Researcher: The target is subunit rpabc3 of DNA-directed RNA polymerases I, II, and III from Dictyostelium discoideum: MTSILFEDTFEVKEIDPDGKKFDRVSRFVCYSENYEMDLQIDIATHIYPLGHERFKMVLASSLNLDGSSDNSGSYDTNKPSLADKYDYVMYGKIFKYQKENSSSKVSVFASFGGLLVLLQGDPRYLPGIELDARIYLLIKKA

The starting nanobody is: QVQLVESGGALVQPGGSLRLSCAASGFAFDGSSVRWYRQAPGKEREWVAGIKYGQPEQSYEDSVKGRFTISRDDARNTVYLQMNSLKPEDTAVYYCAKTEHIKFEVQIAYWGQGTQVTVSS

This is the structural model for those sequences.
């Protein structure tokens, strides 16, 4: 059982395209380098500043390095974890999974304590991404 | 606003001791954890030890258990790593990192610049 469900490197194309609505959060419009994914992601920029740059993003079902399940949403572990390699970690839930009628693409919507993420692309690169699944989203600068 | 500075790294002989310090400024101690990591040449960064604010639990990677001790001095905003019985394989750049629990299930790590520990000859 693998805990990593998706990973790619994204390039930020636009920041707050509809204007900045909140002082503490920005919306980033990004494209992936390898799997042709479109990403819109809300980030708490007051704690994790991000500009027009590249970042690696991982979606994982567990932070445990041995592949065991983890539904706790705990970020504070006193043991080695997947999060040790990353700078910014969110735990959340996939709340909408939408198949596009006119293409082979899907739209995956997730919420991380109210921060929204939309990931769109070919579902062949998103195995294990399911409606109502709890996931971790991990970011580090590339 | 959070700033971490490691110090205390040096060249020592096998069997020696060092104490590393991680001094912090920018101030949210409640809910924070401090961790030590190390990165040897050509290797990935690895977790070494951790301590949580407000809880007594300290934890160690197996290869350093019994030799390294993590502690904190809240009055000085400093976390220490006491390293005894040092071995050549402990040679690495040592980093401290502070994690902060933030509402809405977000965690972020703040990293220092590292301090070099060399155990040789």
């Amino acid at each position: 059982m693998t805990s990593i469900l998706f990973e790619d490197t994204f390039e930020v194309k636009e920041i707050d395209p509809d204007g900045k609505k909140f002082d503490r959060v920005s919306r980033f419009v990004c494209y992936s380098e390898n799997y042709e994914m479109d990403l819109q992601i809300d980030i708490a920029t007051h704690i994790y500043p991000l500009g027009h740059e590249r970042f690696k993003m991982v979606l994982a079902s567990s932070l445990n390095l041995d592949g065991s399940s983890d539904n706790s949403g705990s970020y504070d572990t006193n043991k080695p974890s997947l999060a040790d390699k990353y700078d910014y970690v969110m735990y959340g839930k996939i709340f909408k999974y939408q198949k596009e009628n006119s293409s082979s693409k899907v739209s995956v919507f997730a919420s991380f304590g109210g921060l929204l993420v939309l990931l769109q692309g070919d579902p062949r690169y998103l195995p294990g991404i399911e409606l109502d699944a709890r996931i971790y989203l991990l970011i580090k600068k590339a | 606003q959070v700033q971490l500075v490691e110090s205390g790294g040096a060249l020592v002989q096998p069997g020696g001791s060092l104490r590393l310090s991680c001094a912090a400024s920018g101030f949210a101690f409640d809910g924070s954890s401090v961790r030590w990591y190390r990165q040897a040449p050509g290797k990935e960064r690895e977790w070494v030890a951790g301590i949580k604010y407000g809880q007594p639990e300290q934890s160690y990677e197996d290869s350093v258990k019994g030799r390294f001790t993590i502690s904190r001095d809240d009055a000085r905003n400093t976390v220490y790593l006491q390293m005894n019985s040092l071995k050549p394989e402990d040679t690495a750049v040592y980093y401290c990192a502070k994690t902060e629990h933030i509402k809405f299930e977000v965690q972020i790590a703040y990293w220092g610049q590292g301090t070099q520990v060399t155990v040789s000859s």

Modeller: Every structure here, like every gain, loss or neutral result, is computed rather than measured.

Researcher: Numbering sequentially along each chain, what does I102->W + V106->Y + Y110->N in the binder's CDR3 do?

Modeller: The predicted effect is negative, so the starting design remains our reference, the best so far. Two aliphatic side chains become bulky aromatics and another position loses its ring. Neither design is placed reliably on the target, so contacts cannot explain the decline.

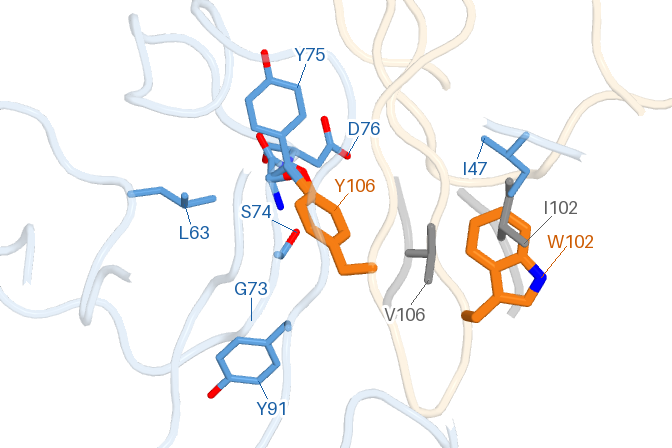
Binder swaps V106->Y + I102->W, with old side chains gray, new ones orange and target residues, including I47, Y75 and Y91, blue. Here and below, any dashes link polar atoms that lie close in one sampled model; some don't hold up in repeat predictions, and the text doesn't count them.

Researcher: What about R35->Y in CDR1?

Modeller: It has a negative predicted effect and is dropped. A flexible, positively charged side chain gives way to a neutral ring, but the binding position is uncertain with either.

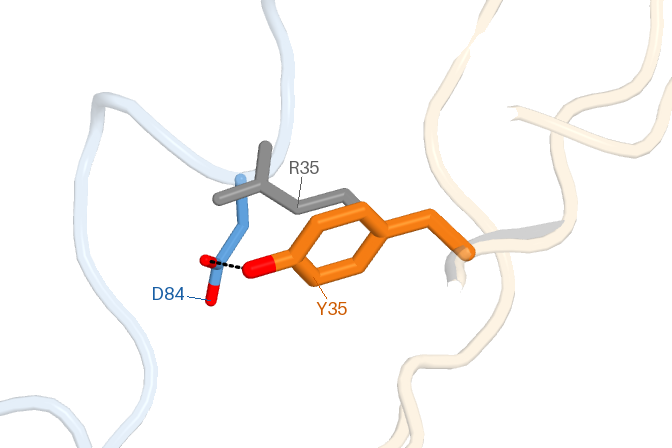
R35->Y with target D84, the old binder overlaid on the new pose.

Researcher: And S59->L + Q107->F + I108->T, spanning CDR2 and CDR3?

Modeller: The prediction is neutral, and the reference stands. Binder positions 59 and 107 become hydrophobic while 108 becomes smaller and more polar, without a dependable interface emerging.

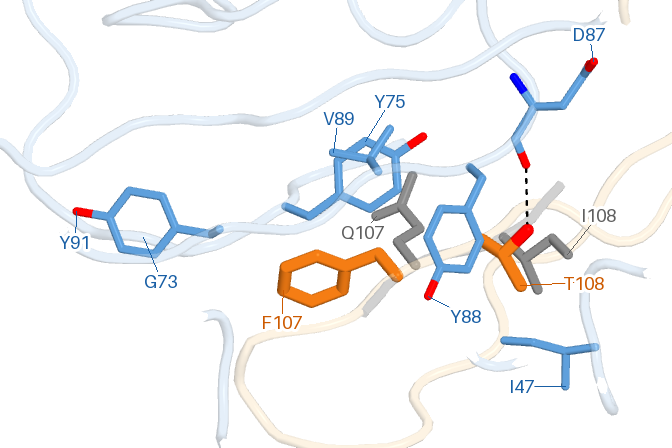
Q107->F + I108->T, with target residues including I47, Y75 and V89.

Researcher: How does Q107->L fare alone?

Modeller: Essentially no change is predicted, so it is not kept. Leucine replaces a polar amide with hydrocarbon in CDR3, and the way the two proteins meet stays unresolved.

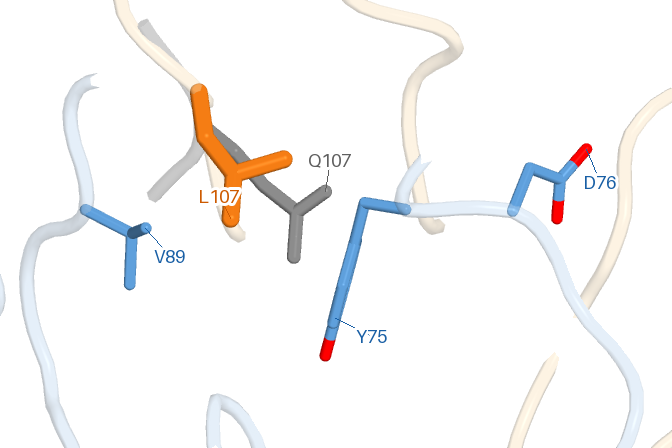
Q107->L with target Y75, D76 and V89.

Researcher: What comes of E105->M + V106->I in the same loop?

Modeller: This trial is neutral too, leaving the reference in place. Removing a negative charge and enlarging its hydrophobic neighbour yields no trustworthy contacts.

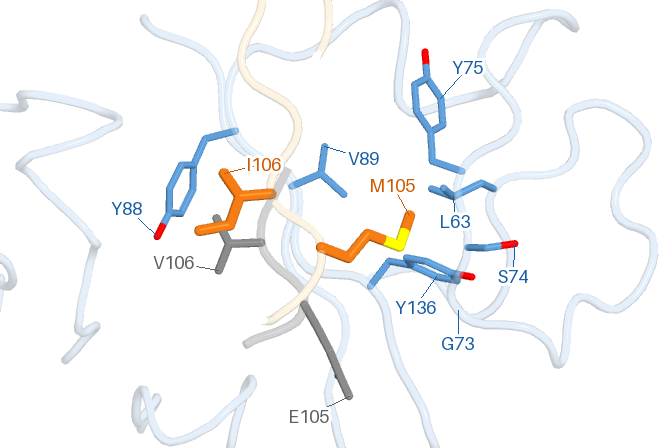
E105->M + V106->I, with target residues including Y75, Y88 and V89.

Researcher: And H101->L + Q107->L, also in CDR3?

Modeller: Here the predicted effect is negative, and the pair is discarded. Since Q107->L alone is neutral, replacing the binder's histidine is the likely cause, by itself or in combination. The modelled complex is too uncertain to say why.

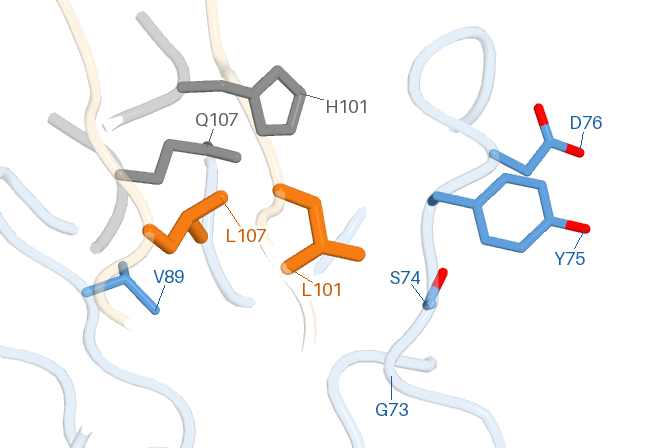
H101->L + Q107->L, with target residues including S74, Y75 and V89.

Researcher: What does R35->S + V106->Y do across CDR1 and CDR3?

Modeller: The prediction comes out negative, so neither is retained. Arginine shrinks to a small polar residue and valine grows into an aromatic, again without a credible placement. Both replacements of binder R35 accompany a decline, but V106->Y also appears in an earlier losing trial, so the blame cannot be assigned.

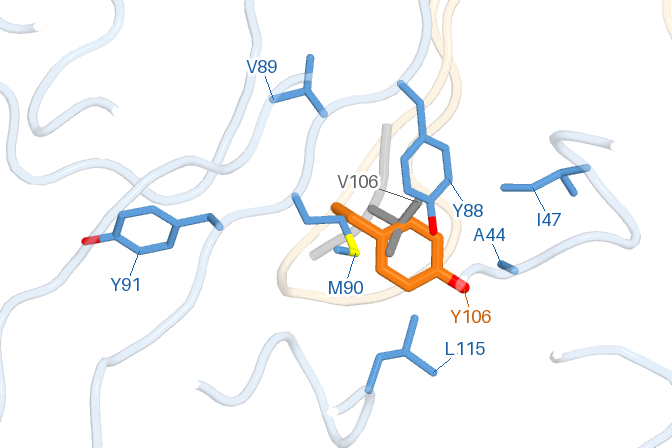
V106->Y, with target residues including I47, Y88, M90 and L115.

Researcher: How about T99->K, near the start of CDR3?

Modeller: Its predicted effect is neutral, and threonine stays. The longer, positively charged side chain leaves the binder's position just as unclear.

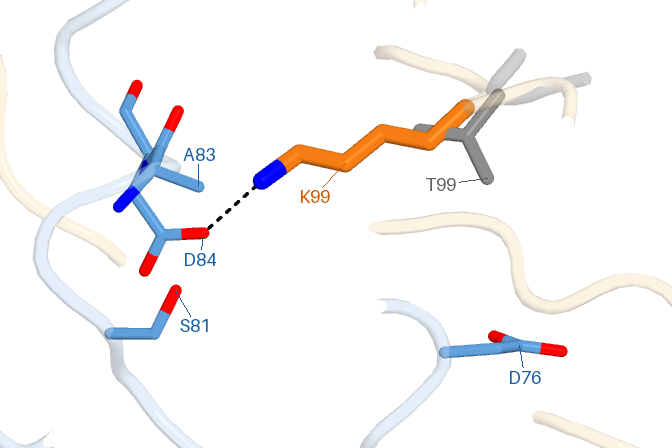
T99->K with target D76, S81, A83 and D84.

Researcher: And V106->I by itself?

Modeller: That comes out about level with the reference and is set aside. It adds a carbon to a branched CDR3 side chain, with no reliable interface before or after.

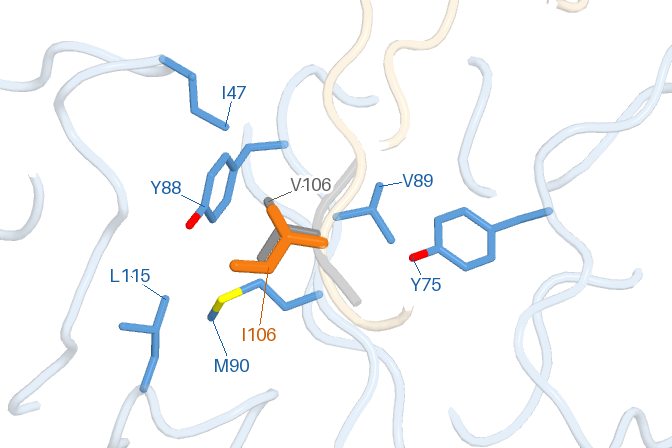
V106->I, with target residues including Y88, M90 and L115.

Researcher: What happens with I102->Y + I108->R + A109->Y in CDR3?

Modeller: The predicted effect is positive, and this becomes the reference. The binder now has a well-defined placement. Its Y102 rests against target R24, V25, A44, H46, I47 and L115. Its R108 lies along target I47 and Y48 and hydrogen-bonds to the I47 backbone. Its Y109 meets target A83, D87 and V89, pairing backbone to backbone with D87.

The rings plausibly cover partly hydrophobic surface, while arginine offers a long stem for packing and a tip that donates hydrogen bonds. Because the swaps arrive together, none earns individual credit.

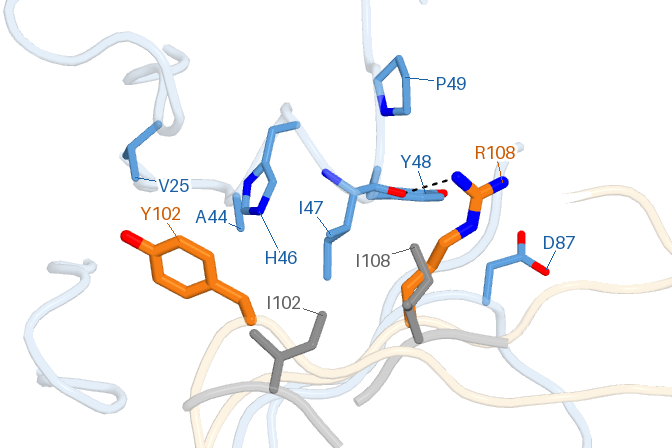
I102->Y + I108->R, with target residues including H46, I47 and Y48.

Researcher: From there, what does E105->P + Q107->I + R108->F do in that loop?

Modeller: Its predicted effect is negative, so the reference holds. In the reference, the backbone of binder E105 hydrogen-bonds to target Y75 and the Y91 backbone, and the residue touches target G113. Binder Q107 lies against target Y75 and pairs with the V89 backbone. After the swaps, the binder can no longer be placed with confidence.

Proline lacks a backbone amide hydrogen and could disrupt this strand-like pairing. Phenylalanine also cannot reproduce arginine's side-chain hydrogen bond to target I47. Either could matter, as could isoleucine's branching.

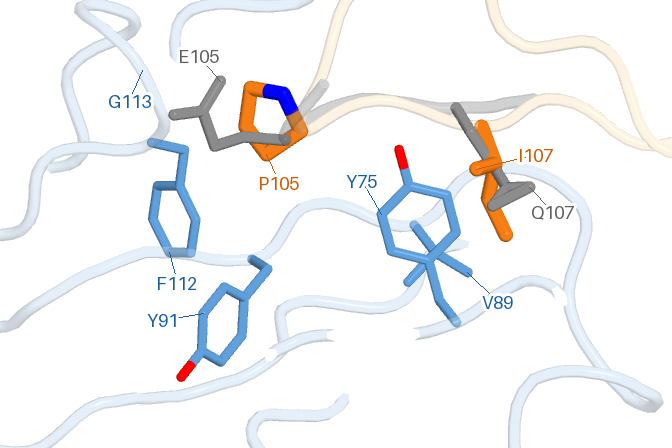
E105->P + Q107->I, with target residues including Y75, V89 and Y91.

Researcher: What about V106->I + Q107->L on this reference?

Modeller: Together they have a positive predicted effect, and both carry forward. Binder I106 keeps valine's contacts with target Y88 and M90 but loses L115. Binder L107 preserves the packing against target Y75 and the backbone bond to V89. Nearby, binder H101 gains target Y75, and binder F104 gains target G113 and L115. Meanwhile, binder E100 leaves target I47, and binder Y102 leaves target R24 and A44.

Leucine may suit the target's tyrosine ring better, or the loop may settle more favourably overall. Each swap is neutral alone in the starting design, which suggests that they need each other or an already positioned loop.

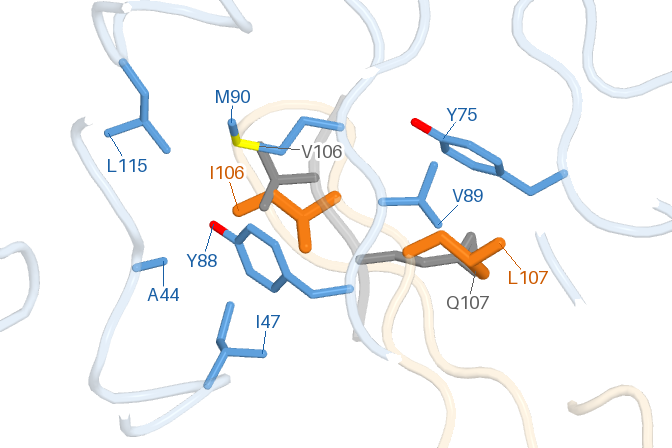
V106->I + Q107->L, with target residues including Y75, Y88, V89 and M90.

Researcher: How does K52->Y in CDR2 fare?

Modeller: The predicted effect is strongly positive, making this the new reference. Where lysine touches only target N78, tyrosine spreads across N78, K79, P80 and D84 and hydrogen-bonds to D84. The binder also shifts. Its S33 gains hydrogen bonds to target N78 and the T77 backbone, and its R35 settles against target D84. It gives up a hydrogen bond from its Y37 to target D84, a salt bridge from its E44 to target K85, and contact between its W47 and target P80.

A broad ring tipped with a hydroxyl seems to fit this target loop, though some of the benefit may come from the repositioning.

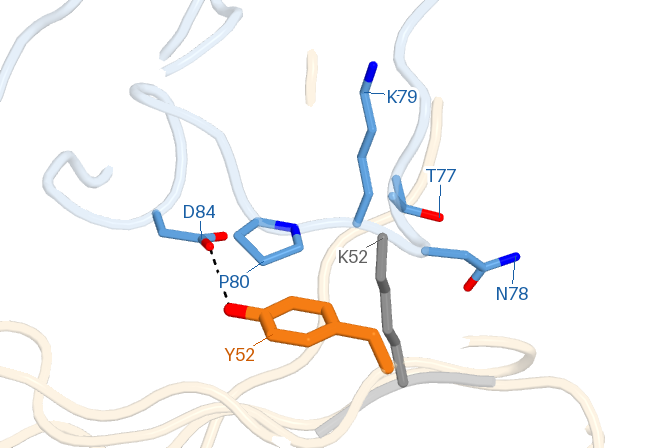
K52->Y with target T77, N78, K79, P80 and D84, the old binder overlaid on the new pose.

Researcher: And Y52->L at that position?

Modeller: A large negative effect is predicted, so tyrosine stays. Leucine sits against target D76, T77 and N78, losing K79, P80 and D84. As the binder moves, its S33 and R35 lose the contacts just gained and turn to target D76, with a hydrogen bond and a salt bridge respectively. Binder Y37 regains its bond to target D84, but these gains apparently do not compensate. Both leucine and lysine lack the ring and hydroxyl, so either feature may explain tyrosine's advantage.

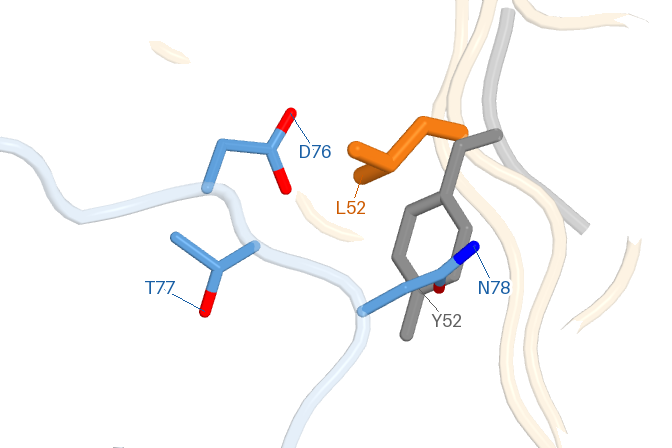
Y52->L with target D76, T77 and N78, the old binder overlaid on the new pose.

Researcher: Which design is best overall?

Modeller: The one carrying K52->Y + I102->Y + V106->I + Q107->L + I108->R + A109->Y. Its predicted effect relative to the start is strongly positive, and its interface is modelled with confidence.

Its sequence is: QVQLVESGGALVQPGGSLRLSCAASGFAFDGSSVRWYRQAPGKEREWVAGIYYGQPEQSYEDSVKGRFTISRDDARNTVYLQMNSLKPEDTAVYYCAKTEHYKFEILRYYWGQGTQVTVSS

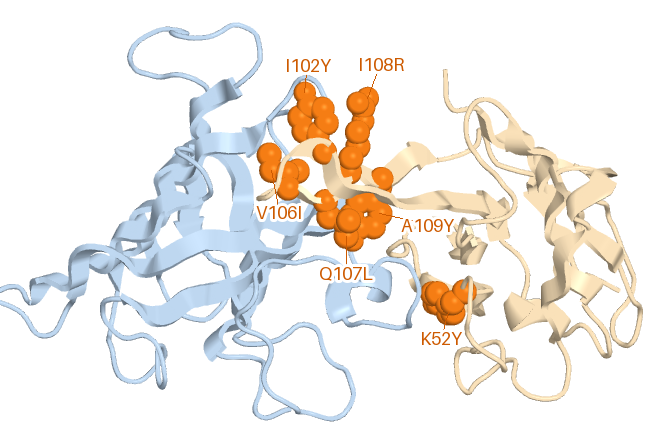
The whole final complex, with the target pale blue, the binder pale orange and side chains that differ from the start as orange spheres.

Researcher: What does this target want from a binder?

Modeller: The predictions favour a CDR3 that runs along the target strand from D87 to Y91, with binder E105 and L107 pairing with the backbone of target Y91 and V89. They favour aliphatic residues at binder 106 and 107 as a pair. Also favoured as a group are binder Y102 against target H46 and I47, binder R108 against target I47, and binder Y109 across target Y86 to V89.

The clearest single preference is tyrosine at binder 52, covering target N78 to P80 and bonding to D84. Polar and charged partners surround it: binder S33 and Q55 hydrogen-bond to target N78, and binder R35 forms a salt bridge with target D84. In the framework, binder R45 and E44 bridge to target D87 and K140, though no trial tests them.

The predictions argue against leucine or lysine at binder 52. More tentatively, they discourage replacing binder R35 or H101, putting tyrosine at 106, or introducing proline where CDR3 pairs with the target's backbone.